Binding a bacterial pterin-4-alpha-carbinolamine dehydratase with a minibinder

The starting design was a helical minibinder of 93 residues, set against a putative pterin-4-alpha-carbinolamine dehydratase from bacteria.

Target sequence: MSEHALSQPAIHLALKHLPSWQYQNNFIVNSYRFKNFVQAFEFMGRVADYAEQQNHHPDWSNCYNKVDISLTTHELGGVSERDFKLATLIEDLYQQYYLTK

Starting design: NKIVEKVLKEFLKEAEKKLKKEDPKLLPFSVYSLLDEAEFLKEELRKKYGINDEKELKDFMEEIKEGILDIVKKYYGEKAKKKIKKEMKESGF

Predicted starting complex, target first:
């Protein structure tokens, strides 16, 4: 079986599992805000561990307490199951350790 | 049709290998990817093997969906099967 980028119906269905994430310009994207820069940087370090474990890495940026994350599968020319799997791990990490009331 | 049966059997064999090792939280994404792969295979049956009977191609897709649901039930239980089945219906694939 050859891996392919996901179809639009598959992307829409998958996004129901990640309501804070959006599909934009051939990426799935989210932004996270933290108490301060140290928390944002720590979060990025934890995401980096998942990215290495999954051999799949985000396009991202950080500005003070904000981390912007974009995921796509460049070699497939679009979003794949790998992007949704990494996004799920990222979301769980945020919810478990960093979610503020 | 022997070719359709062979393709179906091989697809479900590979699908089982993929799905049985999945983290349950990530299972839906693997299922959606497999459904896309099955649509690709349906088009190959049409183009490469000249299978143009729309009822036969529809039956192929239904057997794929049932096979995936059976695999999900086997490794993840009835609740997981029911949830995935509902999602399949809502997507229109």
């Amino acid at each position: 079986m050859s891996e392919h980028a996901l179809s639009q119906p598959a992307i829409h269905l998958a996004l129901k599992h990640l309501p804070s994430w959006q599909y934009q310009n051939n990426f799935i994207v989210n932004s996270y805000r933290f108490k301060n820069f140290v928390q944002a940087f720590e979060f990025m370090g934890r995401v980096a561990d998942y990215a290495e474990q999954q051999n799949h890495h985000p396009d991202w940026s950080n500005c003070y307490n904000k981390v912007d994350i974009s995921l796509t599968t460049h070699e497939l020319g679009g979003v794949s199951e790998r992007d949704f799997k990494l996004a799920t791990l990222i979301e769980d990490l945020y919810q478990q350790y960093y979610l503020t009331k | 049709n022997k070719i359709v049966e062979k393709v179906l059997k091989e697809f479900l064999k590979e699908a089982e290998k993929k799905l049985k090792k999945e983290d349950p939280k990530l299972l839906p994404f693997s299922v959606y990817s497999l459904l896309d792969e099955a649509e690709f295979l349906k088009e190959e049956l049409r183009k490469k093997y000249g299978i143009n009977d729309e009822k036969e191609l529809k039956d192929f897709m239904e057997e794929i969906k049932e096979g995936i649901l059976d695999i999900v039930k086997k490794y993840y239980g009835e609740k997981a099967k029911k949830k995935i089945k509902k999602e399949m219906k809502e997507s229109g694939f």

All structures were predicted, and every outcome came from comparing computed interfaces rather than from measurement.

The binder's second helix supplied most of the interface. Its F29 lay against target A14, H17, F84 and K85, while Y32 covered target L13, A14 and H17. From the first helix and the following loop, K18 and E22 formed salt bridges with target E81 and K85, respectively, and E87 in the fourth helix reached target H17. A script made each candidate by mutating the template, meaning the best design so far. Below, target residues are marked as such, and all others belong to the binder.

The first candidate carried F29Y and E87D, changing that central ring and the glutamate hydrogen-bonded to target H17. Against the starting design, predicted binding was stronger, and this became the template. Y29 kept the old packing and added contact and a hydrogen bond with target T88, while the shorter D87 settled against target L13. The tyrosine hydroxyl plausibly helped by finding a polar partner beside a hydrophobic patch, though either mutation could have contributed.

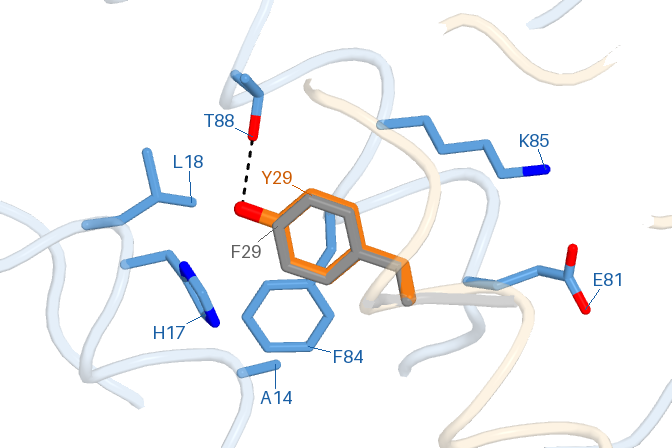
F29Y is shown with the old side chain in gray, the new one in orange, and target residues including A14, H17, F84, K85 and T88 in blue. Only one of the repeated predictions is pictured each time, with dashes for its possible hydrogen bonds; a bond that most other predictions lack is treated as absent in the text.

F11L, K25T and L34I altered two residues resting on target M1 and the lysine paired with target D92. This candidate was expected to fall short of the template in binding. I34 still met target M1, but L11 only grazed it, and T25 merely brushed target T88. The smaller side chains at 11 and 25 probably lacked the reach to replace the lost contacts.

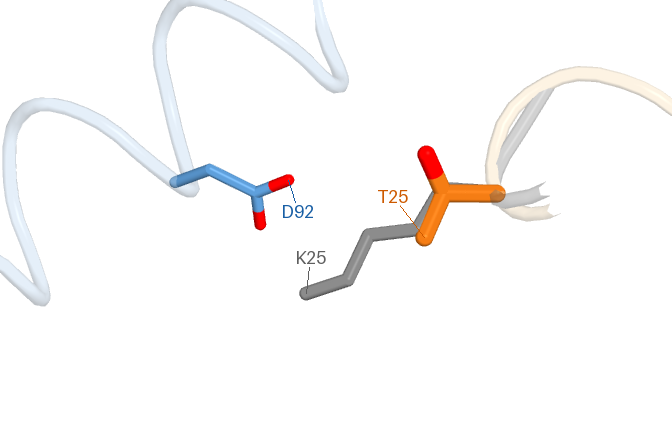
K25T is shown with target D92.

F11Y, P28L and S30G changed residues that touched target M1, touched target H17 and hydrogen-bonded to target K85, respectively. Modelled binding strength shrank sharply. Y11 and L28 kept their partners, but G30 lost the hydrogen bond, Y29 left target H17, and D87 left target L13. Glycine has no hydroxyl and tends to loosen helices, which may have contributed.

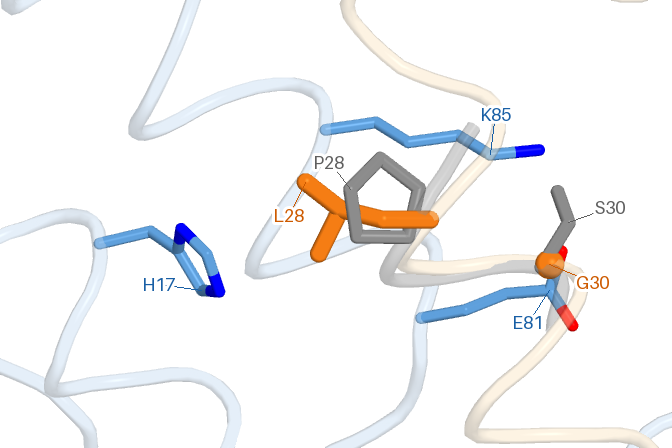
S30G and P28L are shown with target H17, E81 and K85.

In the candidate with E14Y, E78K and K89E, only E14 had held a steady contact, with target M1. Computed binding was essentially unaltered, and the template was kept. None of the new side chains engaged the target steadily. Elsewhere, E37 lost target M1 and F93 gained target P9. The mutated positions appeared peripheral, even with two charges reversed.

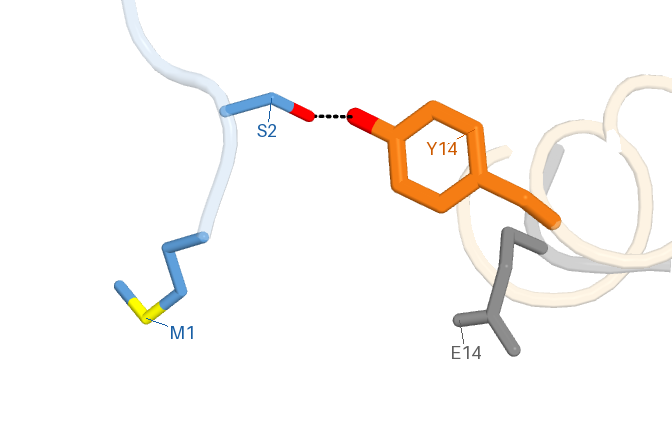
E14Y is shown with target M1 and S2.

K18E, K25L and E37H replaced the lysines paired with target E81 and D92 and a glutamate lying on target M1. The predicted effect on binding was about neutral, so the template stayed. E18 hydrogen-bonded to the backbone of target M1, and H37 remained against that residue. L25 lay on target T88 and D92, while L26 gained target L89. These contacts may have offset the two lost salt bridges.

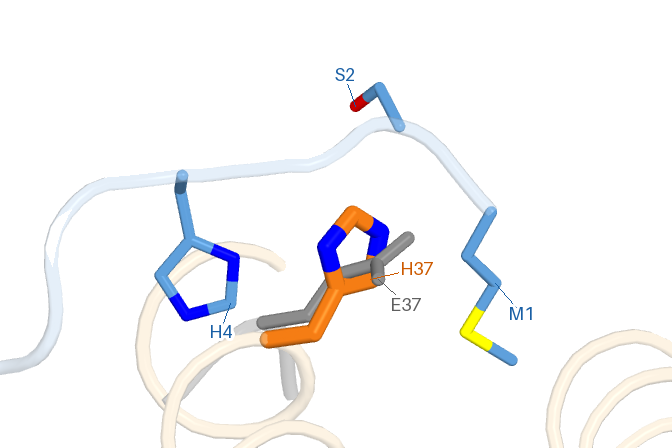
E37H is shown with target M1, S2 and H4.

Next came L26Y, Y32M and D87G. L26 had rested on target K85 and T88, Y32 on target L13, A14 and H17, and D87 on target L13. Compared with the template, predicted binding was far weaker. Y26 kept both partners, but M32 retained only target L13, which G87 scarcely reached. Y29 and S30 also lost their hold on target K85. Thinner contact on both target helices was a likely cause.

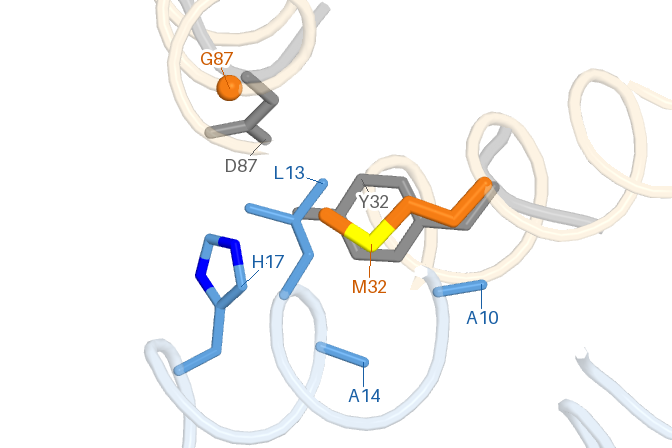
Y32M and D87G are shown with target A10, L13, A14 and H17.

L26Y was then paired with D87W, again changing the leucine on target K85 and T88 and the aspartate on target L13. The candidate was expected to bind less well than the template. Y26 sat as before, and W87 leaned on target H17. Y29 and S30 again lost target K85. The shared tyrosine might have disturbed its neighbours, but both candidates had also removed D87, so the causes could not be separated.

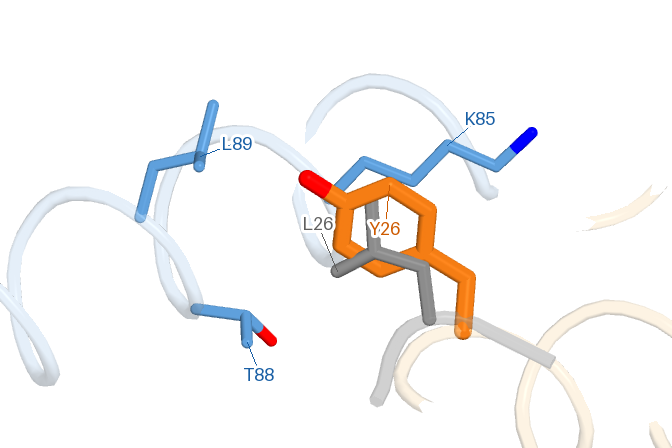
L26Y is shown with target K85, T88 and L89.

E22V and D87E changed the loop residue paired with target K85 and returned the aspartate on target L13 to glutamate. Modelled binding strength fell steeply. V22 had no steady partner, and although E87 recovered its hydrogen bond to target H17, Y29 and S30 lost target K85. That lysine was thus stripped of three contacts, including a complementary charge, which probably accounted for part of the drop.

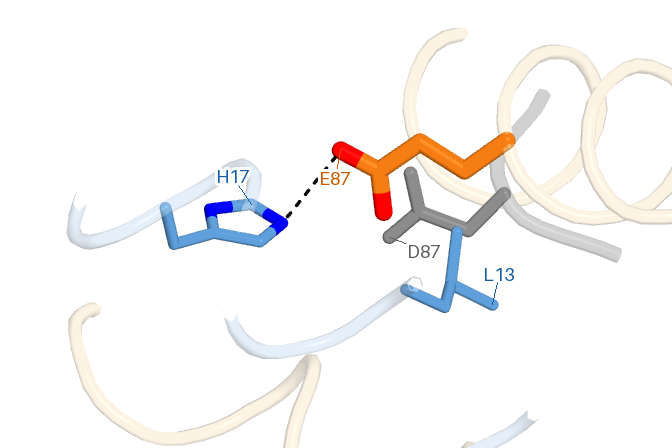
D87E is shown with target L13 and H17.

L26M and K83I replaced the leucine on target K85 and T88 and a lysine that just grazed target H17. The computed result was weaker binding. M26 extended to target L89, while I83 remained marginal. Y32, D87 and F93 all gained contacts, although Y29 lost target K85. With so much gained, the contacts did not readily explain the result.

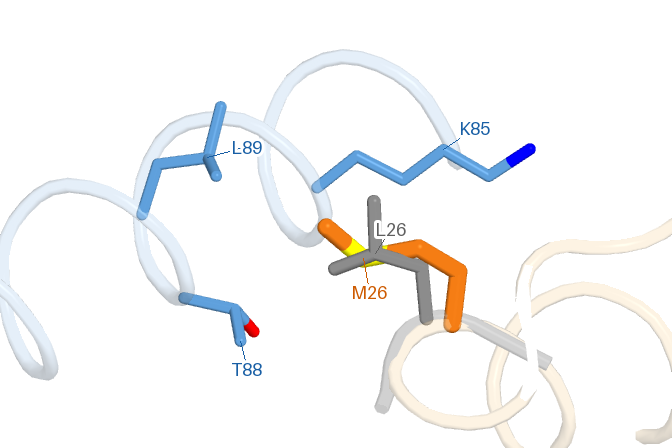
L26M is shown with target K85, T88 and L89.

D87I and S91L put hydrophobic side chains in place of two polar ones touching target L13. The predicted effect was a reduction in binding. L91 reached target P9 as well as L13, but I87 only skimmed target L13 and H17, and P28 lost target H17. A branched, nonpolar residue at 87 may have suited the histidine's surroundings less well than aspartate.

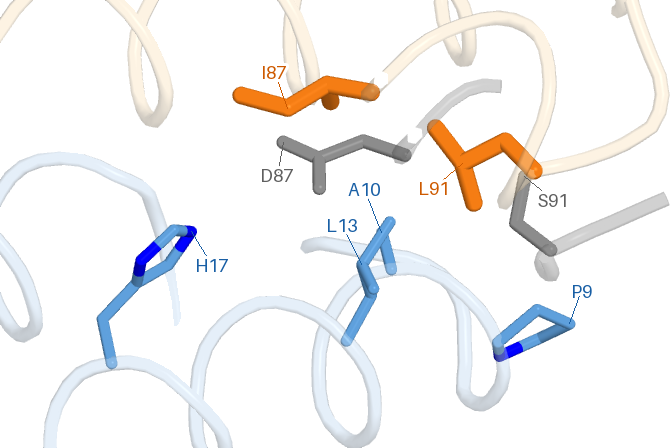
S91L and D87I are shown with target P9, A10, L13 and H17.

L26F, Y32A and A80S changed the leucine on target K85 and T88, the tyrosine spanning target L13, A14 and H17, and an alanine with no steady contact. Against the template, predicted binding was stronger, and all three mutations were carried forward. F26 added target L89, A32 sat on target A10 and L13, and S80 remained uninvolved. S30 lost its bond to target K85, but K83 now lay against target H17, and D87 hydrogen-bonded to that histidine and touched target K16. Removing the bulky tyrosine may have let the fourth helix approach while phenylalanine broadened the packing, though neither effect was isolated.

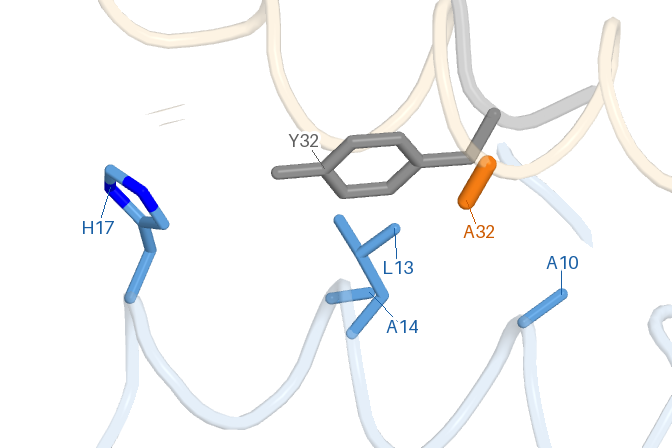
Y32A is shown with target A10, L13, A14 and H17.

E14I, A32M and E37N were made on this new template, where E14 grazed target M1, A32 met target A10 and L13, and E37 touched target H4. The candidate was expected to trail the template in binding. I14 and N37 both lay on target M1, and M32 kept only target L13. D36 lost its bond to target H4, while K83 and D87 lost their packing on target H17 and K16, respectively. This fitted the idea that bulk at 32 held the fourth helix away.

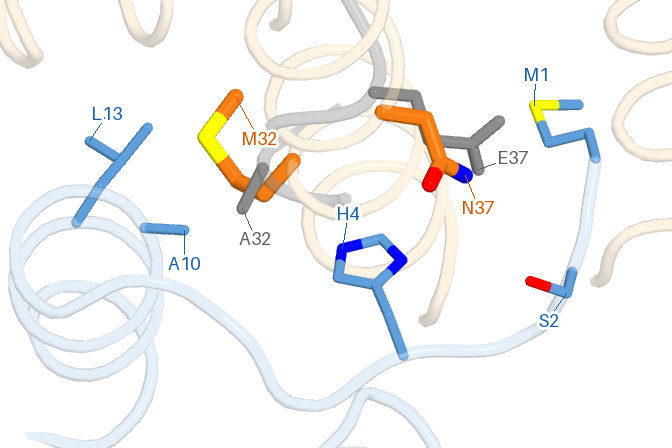
A32M and E37N are shown with target M1, H4, A10 and L13.

D36I and K83Y replaced the aspartate hydrogen-bonded to target H4 and S7 and the lysine on target H17. Modelled binding strength dropped greatly. I36 touched target H4 and L6, and Y83 hydrogen-bonded to target H17, but A32 came away from target A10 and L13. An isoleucine side chain cannot form hydrogen bonds, so losing the polar anchor on the target's N-terminal loop was a likely contributor.

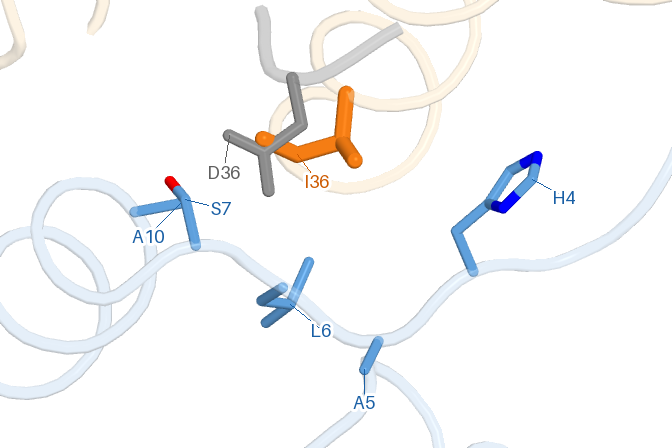
D36I is shown with target H4, L6, S7 and A10.

Y29F and E90K removed the hydroxyl bonded to target T88 and reversed the charge paired with target K16. Computed binding came out weaker. F29 lay on target A14, L18 and F84 without the hydrogen bond, and K90 still touched target K16, now as a like charge. Either lost polar interaction could have been responsible.

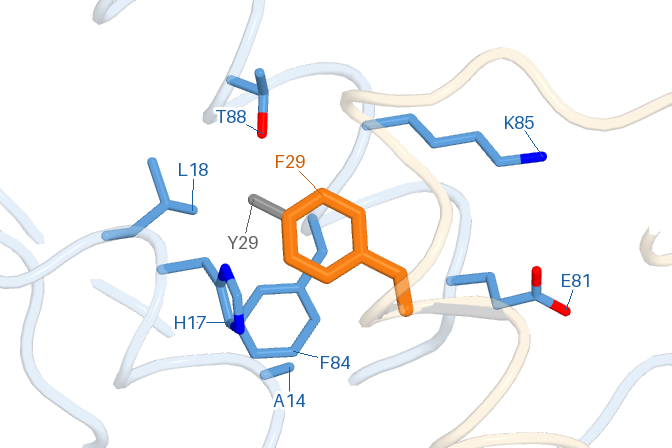
Y29F is shown with target A14, L18, F84, K85 and T88.

K83A and D87F changed two partners of target H17, the aspartate having also touched target L13 and K16. Judged against the template, the predicted effect was a large reduction in binding. A83 made no steady contact, F87 kept only target L13, and E90 lost its salt bridge to target K16. The fourth helix seemed to need its polar contacts along this edge of the site.

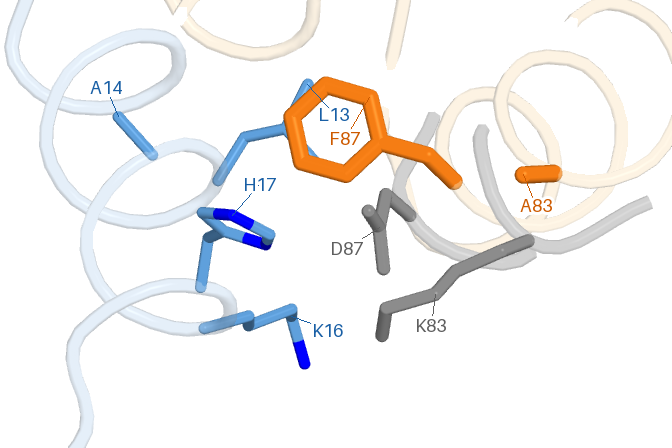
D87F and K83A are shown with target L13, A14, K16 and H17.

E14R, E90V and F93Y altered the glutamate grazing target M1, the glutamate paired with target K16, and the terminal ring on target P9, A10 and L13. Relative to the template, predicted binding was weaker. R14 found no steady partner, and V90 touched target K16 without a salt bridge. Y93 hydrogen-bonded to the backbone of target A10, while A32 lost target L13 and S91 lost target H12. The new bond apparently did not make up for the lost charge pair and packing.

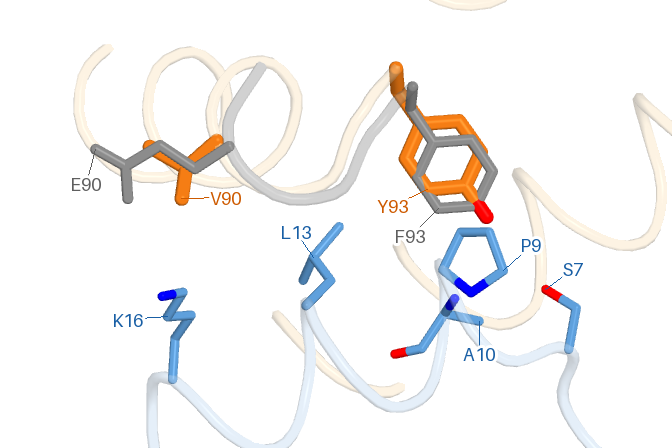
F93Y and E90V are shown with target P9, A10, L13 and K16.

The best design overall combined F29Y and E87D with L26F, Y32A and A80S. It was predicted to bind far better than the starting design, and its interface was modelled with confidence.

Final design: NKIVEKVLKEFLKEAEKKLKKEDPKFLPYSVASLLDEAEFLKEELRKKYGINDEKELKDFMEEIKEGILDIVKKYYGEKSKKKIKKDMKESGF

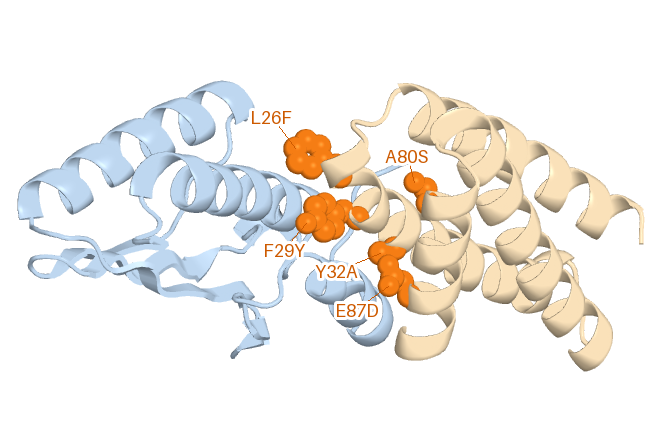
The whole final complex is shown with the target in pale blue, the binder in pale orange, and the side chains that differ from the start as orange spheres.

Because mutations always came in groups, the preferences at single positions remained inferences. On the second helix, the predictions favored phenylalanine at 26 across target K85, T88 and L89, and tyrosine at 29, with its ring on target A14 and F84 and its hydroxyl at target T88. They favored a small residue at 32 against target A10 and L13, serine at 30 near target E81, and aspartate at 36 to hydrogen-bond with target H4 and S7. Around this core, they favored an acid at 22 for target K85, lysine at 83 and aspartate at 87 beside target H17, an acid at 90 for target K16, and phenylalanine at 93 over target P9, A10 and L13.

The changes to avoid, according to the predictions, were glycine at 30, methionine at 32, tyrosine or methionine at 26, a positive charge facing target K16, and hydrophobic replacements for the acids at 22, 36, 87 and 90.